# Antibody variants against the laf2 SWIRM domain

A lone tyrosine marks this site on the SWIRM domain of laf2, from Schizosaccharomyces pombe. It sits in a loop beside a helical surface where hydrophobic and charged side chains mix. The binder is an antibody Fv, numbered sequentially along each chain.

Target: LKAEWKGPPLDLSDDPYRDLLHPAELHLASTLRLPCLIYLDNKKRIFAEWHHRRQQGLTFRKTDAQRASRVDVNKASRLWKAFHEVGFFDD

Starting Fv: VH: EVQLVQSGAEVKKPGASVKVSCKASGYTFTSHFMHWVRQAPGQGLEWIGGINPNNGGTVYRRKFQGRVTMTADTSTSTVYMELSSLRSEDTAVYYCARGIDPFTADVWGQGTLVTVSS VL: DVQVTQSPSSLSASVGDRVTITCRSSQSPFSYNGITLLSWYLHKPGKAPQLLIYEVSNRASGVPDRFSGSGSGTDFTLTISSLQPEDFATYYCMQADDSGFTFGQGTKVEIK

Here is the predicted structure of the unmutated complex.
């Protein structure tokens, strides 16, 4: 999982929920400046939208992930890209 | 349909351990957080902790840290909660509950009564 | 650890009554971008708990309109606008906070 962000990463070392994230996900959340629970919520929202569109035979695009998310559109785009590039949205 | 089916009631002596299972069906097991919650007789609901079955990551309430272990077996879609060094105040009904997100518990198991008595 | 106290601890009411239950906490529930992580549950003896309200004010699927939630900061309220026979139960709030997930001690609603 890879992402770039202009601001400094968020220090998640004291986040009470950090152990719920895989180390690669913790890095992604830190880079995108997302608290751990907010990362988990928005990952779930994006994957739920992907599952819904897949059941209807529709493609899953960056804009679909942005619409499903509760973070700003640039962070949602970076989450989608990180997941897409490792093949999470493959058939 | 989504179901959580827990193992049967247990009777234990103080100082022993208990391991309660929670078998999930009807959804993608690894995509949903699992909470464990208990209720002692005459008491309210108490959150024990939870597990992310996708990676096995856990979070425990401080009171249980060091006595509780939660694990997930993806091949059987089953979560386990083991509580050690049992005391009489650990007598309770133990529930597993699926979180559609980590903030809520929308589907619950039937509960498992654990009785700790001398 | 974070403490969450419900008021009242119990109440007696008649069918058709308006019921109000409050939660007050020693630490505000976790909040991000206007989303506050506090939920309400109903629990009857011999049954599993049931989710009623999530994120302060959103009704879960299948939950009747008579249930509503409100509040902010450390103070939150569940309202049952017109109590029905099936609503006699114990109600709990739960919040995400620095201690994990914390339930209130419960409010038992009994028939008068």
């Amino acid at each position: 999982l890879k992402a770039e962000w202009k601001g400094p990463p968020l220090d998640l070392s004291d986040d009470p929920y950090r152990d719920l994230l895989h180390p690669a996900e913790l890095h992604l959340a830190s880079t995108l400046r997302l608290p751990c629970l907010i990362y988990l919520d928005n990952k779930k929202r994006i994957f739920a939208e992907w599952h819904h569109r897949r059941q209807q035979g529709l493609t899953f695009r960056k804009t679909d992930a942005q619409r499903a998310s509760r973070v700003d559109v640039n962070k949602a785009s970076r989450l989608w890209k990180a997941f897409h590039e490792v093949g999470f949205f493959d058939d | 349909e989504v179901q959580l089916v827990q193992s049967g009631a247990e009777v234990k002596k103080p100082g022993a351990s208990v391991k309660v299972s929670c078998k999930a069906s009807g959804y993608t097991f690894t995509s949903h957080f699992m909470h464990w919650v208990r209720q002692a007789p005459g008491q309210g609901l108490e959150w024990i902790g939870g597990i992310n079955p996708n990676n096995g990551g856990t979070v425990y309430r401080r009171k249980f840290q060091g006595r509780v272990t939660m694990t997930a077996d993806t091949s059987t879609s089953t979560v386990y909660m083991e509580l050690s060094s049992l005391r009489s105040e650990d007598t309770a009904v133990y529930y597993c509950a699926r979180g559609i997100d980590p903030f809520t518990a929308d589907v619950w198991g039937q509960g498992t009564l654990v009785t700790v008595s001398s | 650890d974070v403490q969450v106290t419900q008021s009242p601890s119990s109440l007696s009411a008649s069918v058709g009554d308006r019921v109000t239950i409050t939660c007050r906490s020693s630490q505000s529930p976790f909040s991000y971008n206007g989303i506050t992580l506090l939920s309400w549950y109903l629990h009857k003896p011999g049954k599993a708990p049931q989710l009623l309200i999530y994120e302060v004010s959103n009704r879960a699927s299948g939950v009747p309109d008579r249930f509503s939630g409100s509040g902010s900061g450390t103070d939150f309220t569940l309202t049952i606008s017109s109590l029905q026979p099936e609503d006699f139960a114990t109600y709990y709030c739960m919040q995400a906070d620095d201690s994990g997930f914390t339930f209130g001690q419960g409010t038992k609603v009994e028939i008068k």

All structures and outcomes here come from a predictive model, and none has been checked by experiment.

At the start, CDR-L3 meets that tyrosine, target Tyr17, while CDR-H1 and CDR-H2 gather around target Leu20. CDR-H3 and CDR-L1 cover the target helix bearing Leu37, Ile38, Leu40 and Asp41, and light-chain Glu55 pairs with target Arg45 and Arg70. Each round is compared with the baseline, the best design so far.

## Round 1: light-chain Asp97→Phe + Gly100→Ile

Light-chain Asp97→Phe + Gly100→Ile is predicted to impair binding severely. In the baseline, these CDR-L3 residues hydrogen-bond to target Tyr17 through their backbones. The variant cannot be placed reliably, so its contacts are unknown. The loop may need glycine's small size or flexibility, though neither mutation is tested alone.

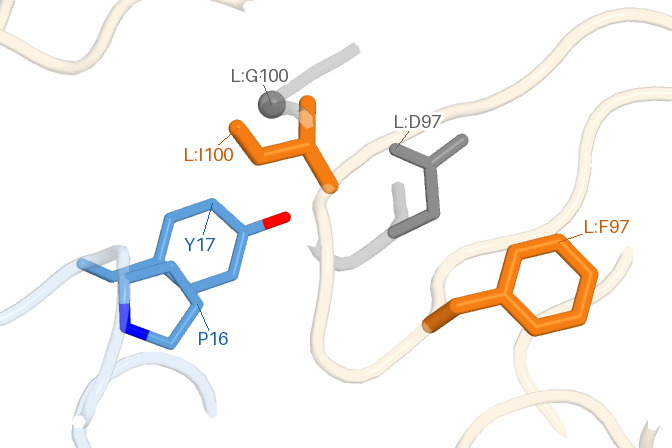
Light-chain Asp97→Phe + Gly100→Ile near target Pro16 and Tyr17, with old side chains gray, new ones orange and target residues blue. Throughout, dashed lines are the polar contacts of just the one model drawn; only those that persist from model to model count as bonds in the text.

## Round 2: light-chain Tyr32→Phe + Ile35→Tyr

Light-chain Tyr32→Phe + Ile35→Tyr leaves predicted binding about the same. In CDR-L1, Phe32 keeps the old ring's contacts with target Pro35, Ile38 and Val71 and adds Leu34. Tyr35 still lies against target Arg70, but also reaches Ile38 and hydrogen-bonds to Asp41 and Asn42. These additions bring no net gain, and the pair is set aside.

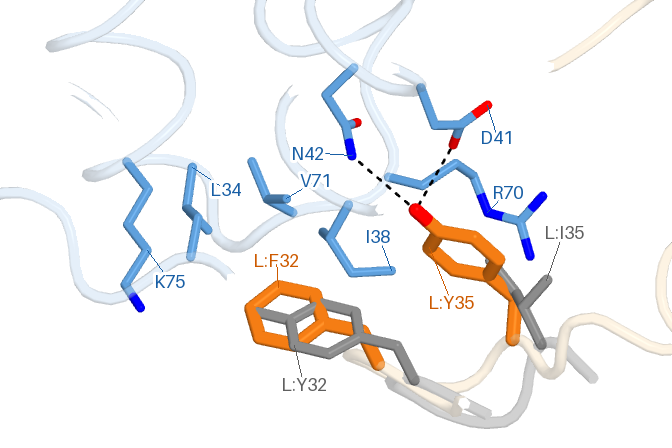
Light-chain Tyr32→Phe + Ile35→Tyr among target Leu34, Ile38, Asp41, Asn42 and Arg70.

## Round 3: heavy-chain Phe103→Trp + light-chain Ala96→Ile

Heavy-chain Phe103→Trp + light-chain Ala96→Ile gives a better predicted binder and becomes the baseline. In CDR-H3, Phe103 touches target Leu37 and Asp41, whereas the tryptophan rests on Leu37 alone. In CDR-L3, isoleucine packs against target Tyr17, which alanine hardly reaches. Larger hydrophobic side chains plausibly fill the interface better, although the credit cannot be divided. The gain comes despite light-chain Glu55 losing its salt bridge to target Arg45.

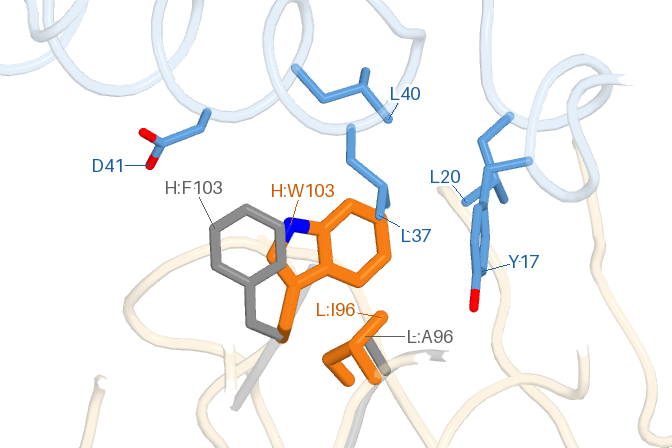
Heavy-chain Phe103→Trp + light-chain Ala96→Ile with target Tyr17, Leu37 and Asp41.

## Round 4: heavy-chain Ile100→Glu + Trp103→Phe

By the score, heavy-chain Ile100→Glu + Trp103→Phe is level with the baseline, which stays. The backbone hydrogen bond from Ile100 to target Lys44 gives way to a glancing contact, and Phe103 covers target Leu37 and Asp41. Tryptophan thus appears dispensable, at least alongside this glutamate.

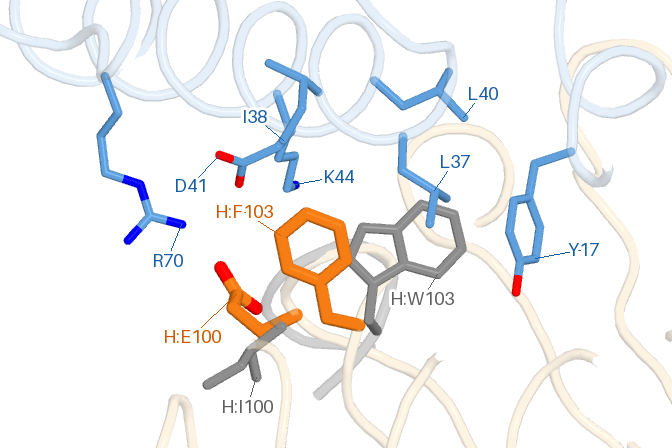
Heavy-chain Ile100→Glu + Trp103→Phe beside target Leu37, Asp41 and Lys44.

## Round 5: heavy-chain Asn55→Gln + Trp103→Tyr

Heavy-chain Asn55→Gln + Trp103→Tyr is computed to be unfavorable. Gln55 preserves the CDR-H2 hydrogen bond to the target Leu20 backbone, and Tyr103 stays on target Leu37 while hydrogen-bonding to Asp41. However, heavy-chain Phe33 leaves target Leu20, and heavy-chain Pro102 leaves target Leu40. The lost hydrophobic packing may outweigh the new polar contact.

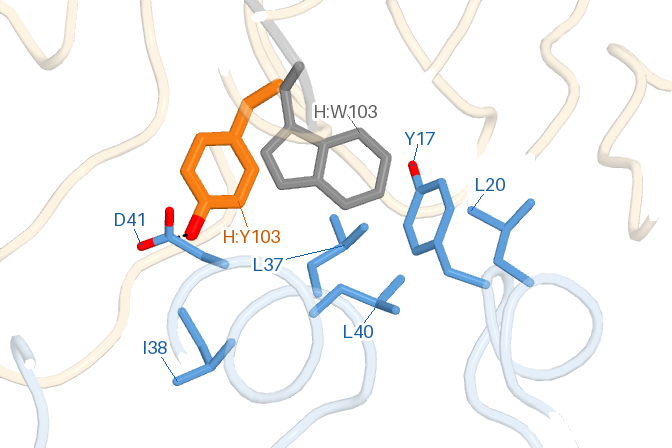
Heavy-chain Trp103→Tyr with target Leu20, Leu37, Leu40 and Asp41.

## Round 6: heavy-chain His32→Glu + light-chain Asp97→Leu

Heavy-chain His32→Glu + light-chain Asp97→Leu is computed to be neutral and is not kept. In CDR-H1, histidine's hydrogen bond and packing with target Lys44 are exchanged for a salt bridge, apparently an even trade. Light-chain Leu97 retains the bond to target Tyr17, as suits a contact made by the backbone.

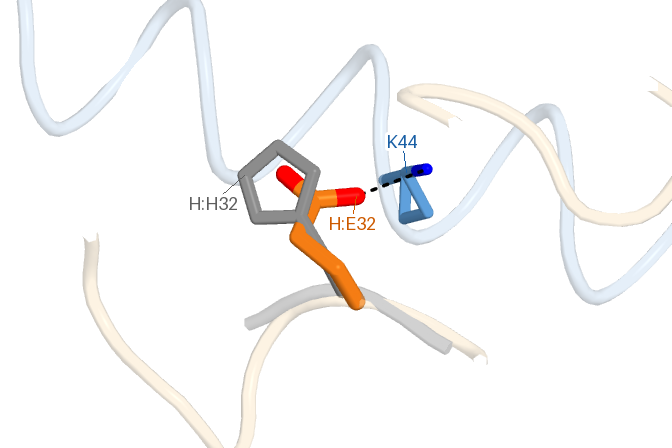
Heavy-chain His32→Glu next to target Lys44.

## Round 7: light-chain Tyr32→Ser + Ile35→Tyr

With light-chain Tyr32→Ser + Ile35→Tyr, the Fv is a poorer predicted binder. Tyr32 spans target Pro35 and Ile38, but the short serine reaches only Ile38. Tyr35 keeps target Arg70 and adds a hydrogen bond to Asp41. Since the same tyrosine is tolerated beside light-chain Phe32 in round 2, the missing ring at position 32 is the likelier cause.

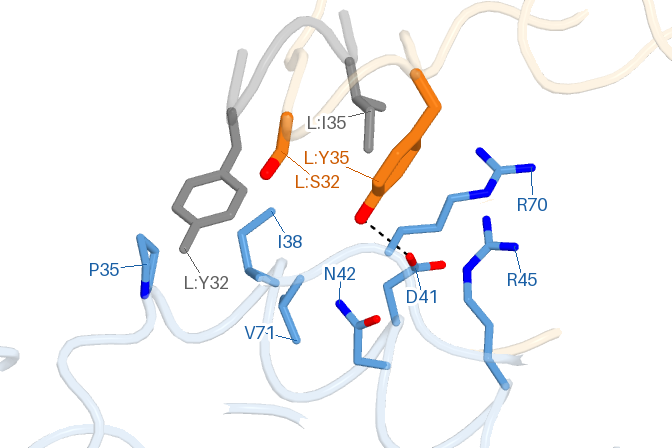
Light-chain Tyr32→Ser + Ile35→Tyr near target Pro35, Ile38, Asp41 and Arg70.

## Round 8: heavy-chain Trp103→Phe + light-chain Tyr32→Ile

Heavy-chain Trp103→Phe + light-chain Tyr32→Ile is far inferior by the score. The original rings cover target Leu37, Pro35 and Ile38, and no dependable arrangement emerges for their replacements. Heavy-chain Phe103 is tolerated in round 4, so suspicion falls on the branched isoleucine standing in for a flat ring.

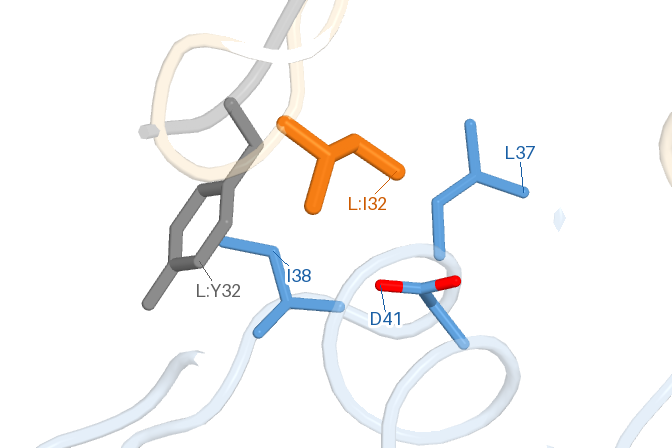
Light-chain Tyr32→Ile near target Leu37, Ile38 and Asp41, with the old binder laid onto the new pose.

## Round 9: heavy-chain Asn54→Asp + light-chain Tyr32→Met

Heavy-chain Asn54→Asp + light-chain Tyr32→Met is predicted to impair binding greatly. Asn54 only grazes target Lys43, while the aspartate hydrogen-bonds to target His22, and neighboring heavy-chain Asn55 switches from the backbone of target Leu20 to that of Leu21. Light-chain Met32 touches target Ile38 and Asp41 but misses Pro35, as does light-chain Phe30. Either the CDR-H2 shift or the uncovered proline could be responsible.

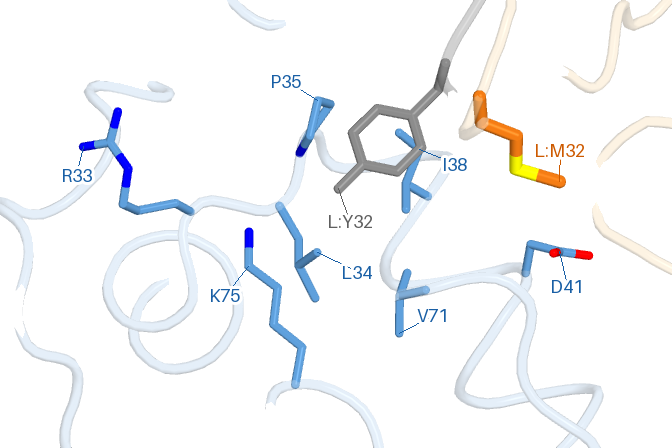
Light-chain Tyr32→Met beside target Pro35, Ile38 and Asp41.

## Round 10: heavy-chain Pro102→Arg + light-chain Phe30→Ile

Heavy-chain Pro102→Arg + light-chain Phe30→Ile makes little difference to the score and is left behind. The proline's packing on target Leu40 and Asp41, and the phenylalanine's on target Pro35, Leu37 and Ile38, dwindle to marginal contacts. A new salt bridge between heavy-chain Asp101 and target Lys44 may compensate, along with light-chain Phe101 settling against target Tyr17.

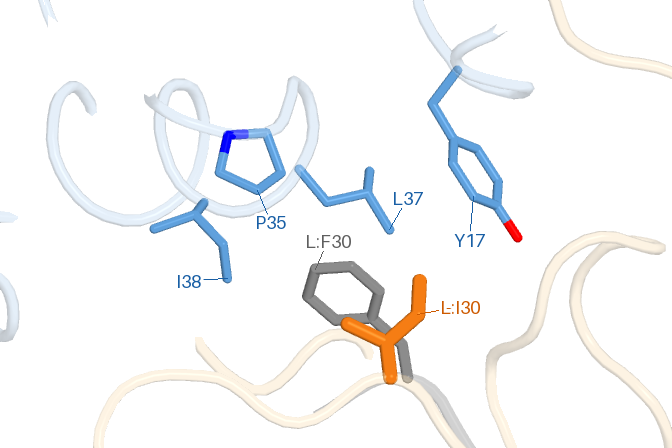
Light-chain Phe30→Ile with target Tyr17, Pro35, Leu37 and Ile38.

## Round 11: heavy-chain His32→Tyr + Ile100→Glu

After heavy-chain His32→Tyr + Ile100→Glu, predicted binding is essentially unchanged, and the baseline stands. The tyrosine gives up histidine's hydrogen bond and packing with target Lys44, while Glu100 keeps its backbone bond to that lysine and adds a salt bridge. As in round 6, the charge pair brings no net benefit, perhaps because it competes with water.

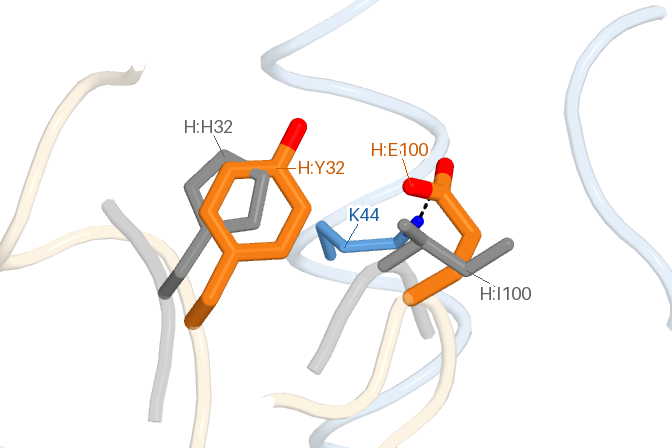
Heavy-chain His32→Tyr + Ile100→Glu around target Lys44.

## Round 12: light-chain Phe30→Met + Asp97→Ala

Light-chain Phe30→Met + Asp97→Ala yields a much poorer predicted binder. Ala97 maintains the backbone bond to target Tyr17, but Met30 fails to reproduce the ring's packing across target Pro35, Leu37 and Ile38. Light-chain Tyr32 also slips off Pro35, and heavy-chain His32 loses target Lys44. These wider losses may explain the contrast with round 10.

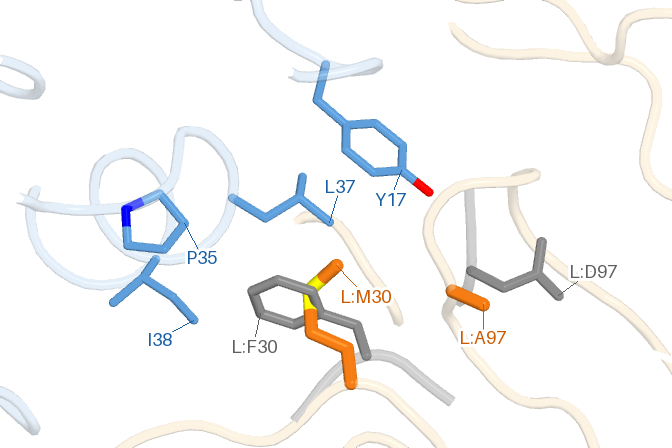
Light-chain Phe30→Met + Asp97→Ala near target Tyr17, Pro35, Leu37 and Ile38.

## Round 13: light-chain Phe30→Leu + Glu55→Tyr

Light-chain Phe30→Leu + Glu55→Tyr is computed to be strongly unfavorable. Leu30 holds target Leu37 but drops Pro35 and Ile38. In CDR-L2, Tyr55 replaces the salt bridge to target Arg70 with hydrogen bonds to Asp41 and Arg45. Reduced hydrophobic cover and the broken charge pair are both plausible costs, even with heavy-chain Asp101 now paired with target Arg45.

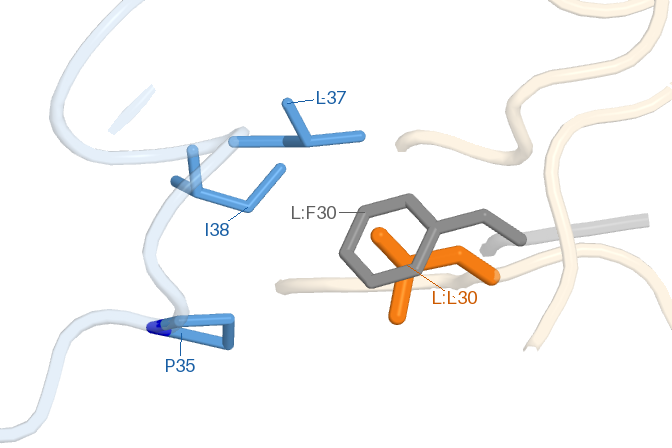
Light-chain Phe30→Leu beside target Pro35, Leu37 and Ile38.

## Round 14: light-chain Ile96→Val + Asp97→Ser

Light-chain Ile96→Val + Asp97→Ser scores on a par with the baseline and is not adopted. The shorter valine only brushes target Tyr17, but Ser97 keeps the backbone bond and light-chain Phe101 moves against that ring. Light-chain Phe30 and Tyr32 lose target Pro35 while Tyr32 gains a hydrogen bond to target Asp41, so uncovering the proline is not always costly.

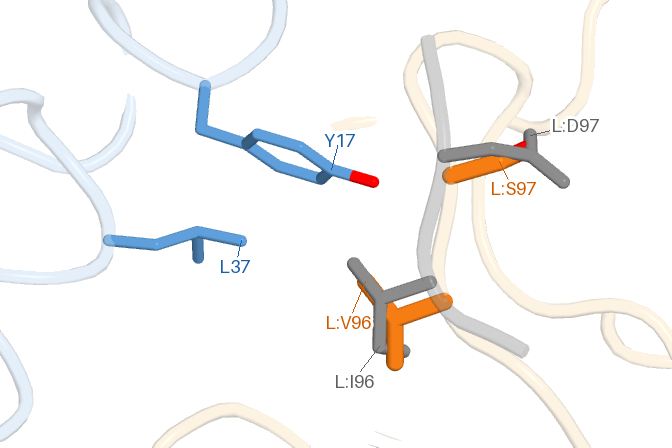
Light-chain Ile96→Val + Asp97→Ser with target Tyr17 and Leu37.

## Round 15: light-chain Leu37→Ile + Asp97→Glu

Light-chain Leu37→Ile + Asp97→Glu is predicted to improve binding slightly, and both mutations carry forward. Light-chain position 37 goes from a faint touch on the target's own Leu37 to no consistent contact. Glu97 makes the same backbone bond to target Tyr17, and heavy-chain Phe33 loses target Leu40. The contacts do not explain this small gain.

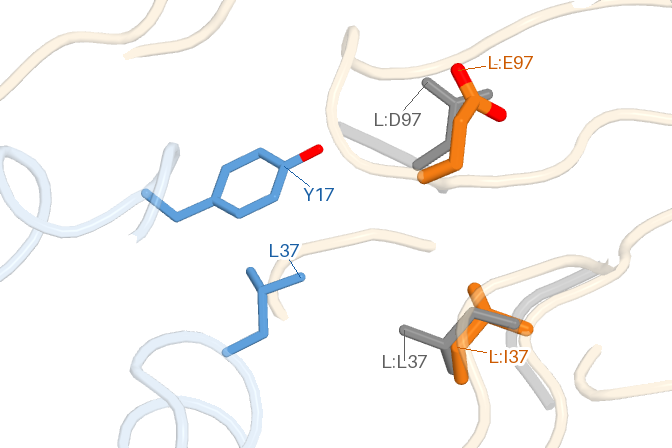
Light-chain Leu37→Ile + Asp97→Glu near target Tyr17 and Leu37.

## Round 16: heavy-chain Asn55→Leu + light-chain Glu97→Tyr

Heavy-chain Asn55→Leu + light-chain Glu97→Tyr is inferior by the score. Leucine lies against target Leu21 and His22 but cannot supply asparagine's hydrogen bond to the Leu20 backbone. Tyr97 keeps its backbone bond to target Tyr17, although light-chain Gly100 loses its own. The penalty could arise in either loop.

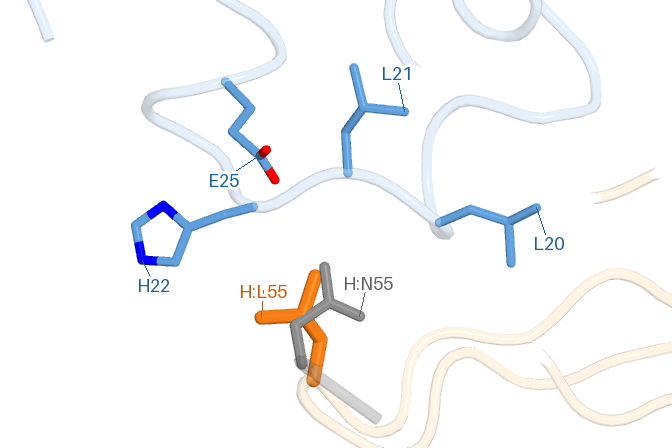
Heavy-chain Asn55→Leu with target Leu20, Leu21, His22 and Glu25.

## Round 17: heavy-chain Trp103→Arg + light-chain Asn33→Glu

Heavy-chain Trp103→Arg + light-chain Asn33→Glu makes a far poorer predicted binder. Arg103 forms a salt bridge with target Asp41, but abandons Leu37 and brings its positive charge close to target Arg45. Glu33 has no stable partner, where asparagine skims target Arg70, and light-chain Ile35 and Glu55 also lose that arginine. Charge probably suits position 103 poorly because the target's acid lies between a hydrophobic patch and a basic neighbor.

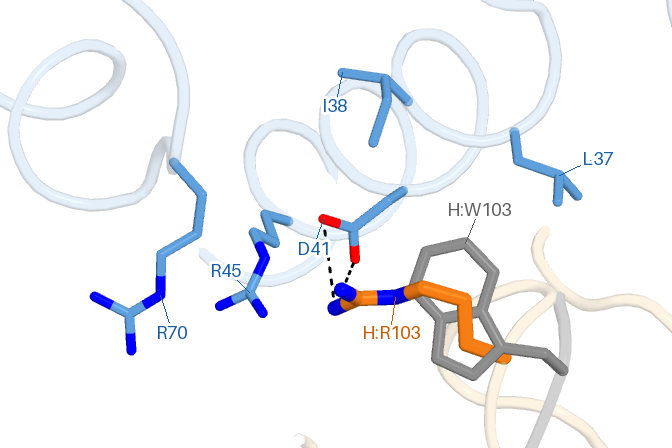
Heavy-chain Trp103→Arg among target Leu37, Asp41, Arg45 and Arg70.

## Round 18: light-chain Ile35→Tyr + Ile96→Val

Light-chain Ile35→Tyr + Ile96→Val is computed to be favorable and becomes the baseline. Where Ile35 touches only target Arg70, tyrosine also packs against Ile38 and Asp41 and hydrogen-bonds to Asp41 and Asn42. A ring tipped with a hydroxyl suits this partly polar surface. Light-chain Gly34 gains a backbone bond to target Arg70, while Val96 releases target Leu37 but keeps Tyr17.

Tyr35 seems the likelier contributor, though it is not isolated. In rounds 2 and 7 it accompanies a replacement of light-chain Tyr32 and brings no net gain, so its benefit may depend on that neighbor.

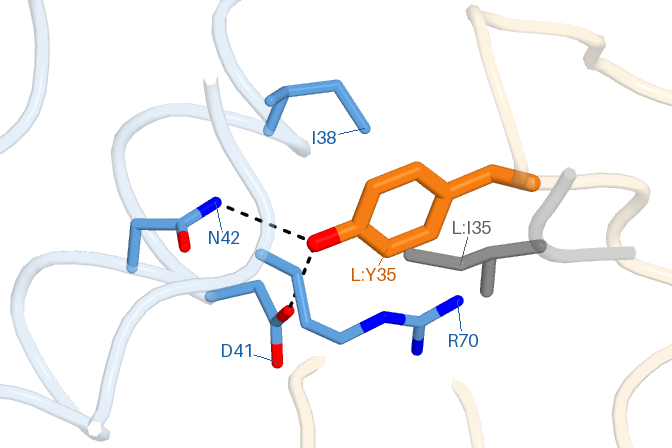
Light-chain Ile35→Tyr with target Ile38, Asp41, Asn42 and Arg70.

## Round 19: heavy-chain Asp101→Arg + Pro102→Trp

Heavy-chain Asp101→Arg + Pro102→Trp is predicted to impair binding sharply. Asp101 sits near the like-charged target Asp41, but arginine meets like charges of its own in target Arg45 and Arg70. Trp102 keeps the proline's packing on target Leu40 and hydrogen-bonds to its backbone, yet loses Asp41, while heavy-chain Phe33 comes off Leu40. Repulsion and added bulk may both contribute.

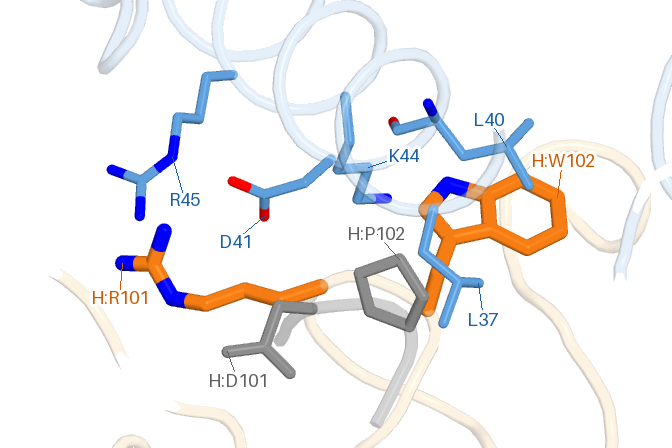
Heavy-chain Asp101→Arg + Pro102→Trp near target Leu40, Asp41, Lys44 and Arg45.

## The resulting design and what the target wants

The best design overall comes from round 18 and is a far better predicted binder than the start, with a confidently modelled interface. It carries heavy-chain Phe103→Trp and light-chain Ile35→Tyr + Leu37→Ile + Ala96→Val + Asp97→Glu.

Final Fv: VH: EVQLVQSGAEVKKPGASVKVSCKASGYTFTSHFMHWVRQAPGQGLEWIGGINPNNGGTVYRRKFQGRVTMTADTSTSTVYMELSSLRSEDTAVYYCARGIDPWTADVWGQGTLVTVSS VL: DVQVTQSPSSLSASVGDRVTITCRSSQSPFSYNGYTILSWYLHKPGKAPQLLIYEVSNRASGVPDRFSGSGSGTDFTLTISSLQPEDFATYYCMQVEDSGFTFGQGTKVEIK

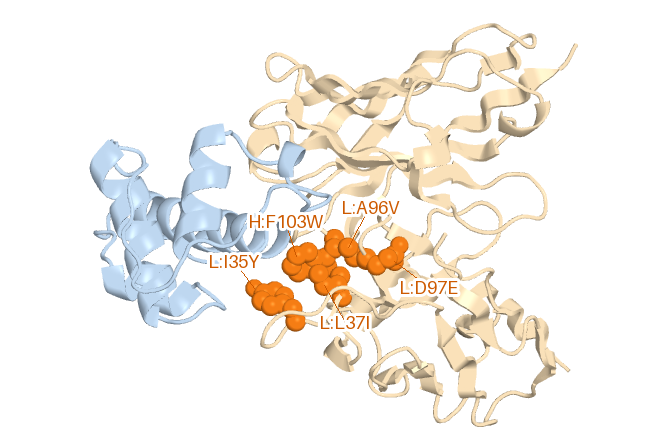
The whole final complex, with the target pale blue, the binder pale orange and side chains that differ from the start as orange spheres.

The predictions favor aromatic cover over target Pro35, Leu37 and Ile38, supplied by light-chain Phe30 and Tyr32 and by tryptophan or phenylalanine at heavy-chain 103. With Tyr32 in place, light-chain Tyr35 extends that cover and hydrogen-bonds to target Asp41 and Asn42.

Around target Tyr17, they favor valine or isoleucine at light-chain 96 and glycine at light-chain 100. Light-chain 97 works through its backbone and accepts varied side chains. The preferred polar anchors are heavy-chain Asn55 on the target Leu20 backbone and light-chain Glu55 opposite target Arg70, whereas salt bridges to target Lys44 show no net advantage.

Because the mutations come in pairs, each preference is an inference. On that footing, the predictions argue against non-aromatic residues at light-chain 32, arginine at heavy-chain 101 or 103 near the target's arginines, and, in most settings, giving up the ring at light-chain 30.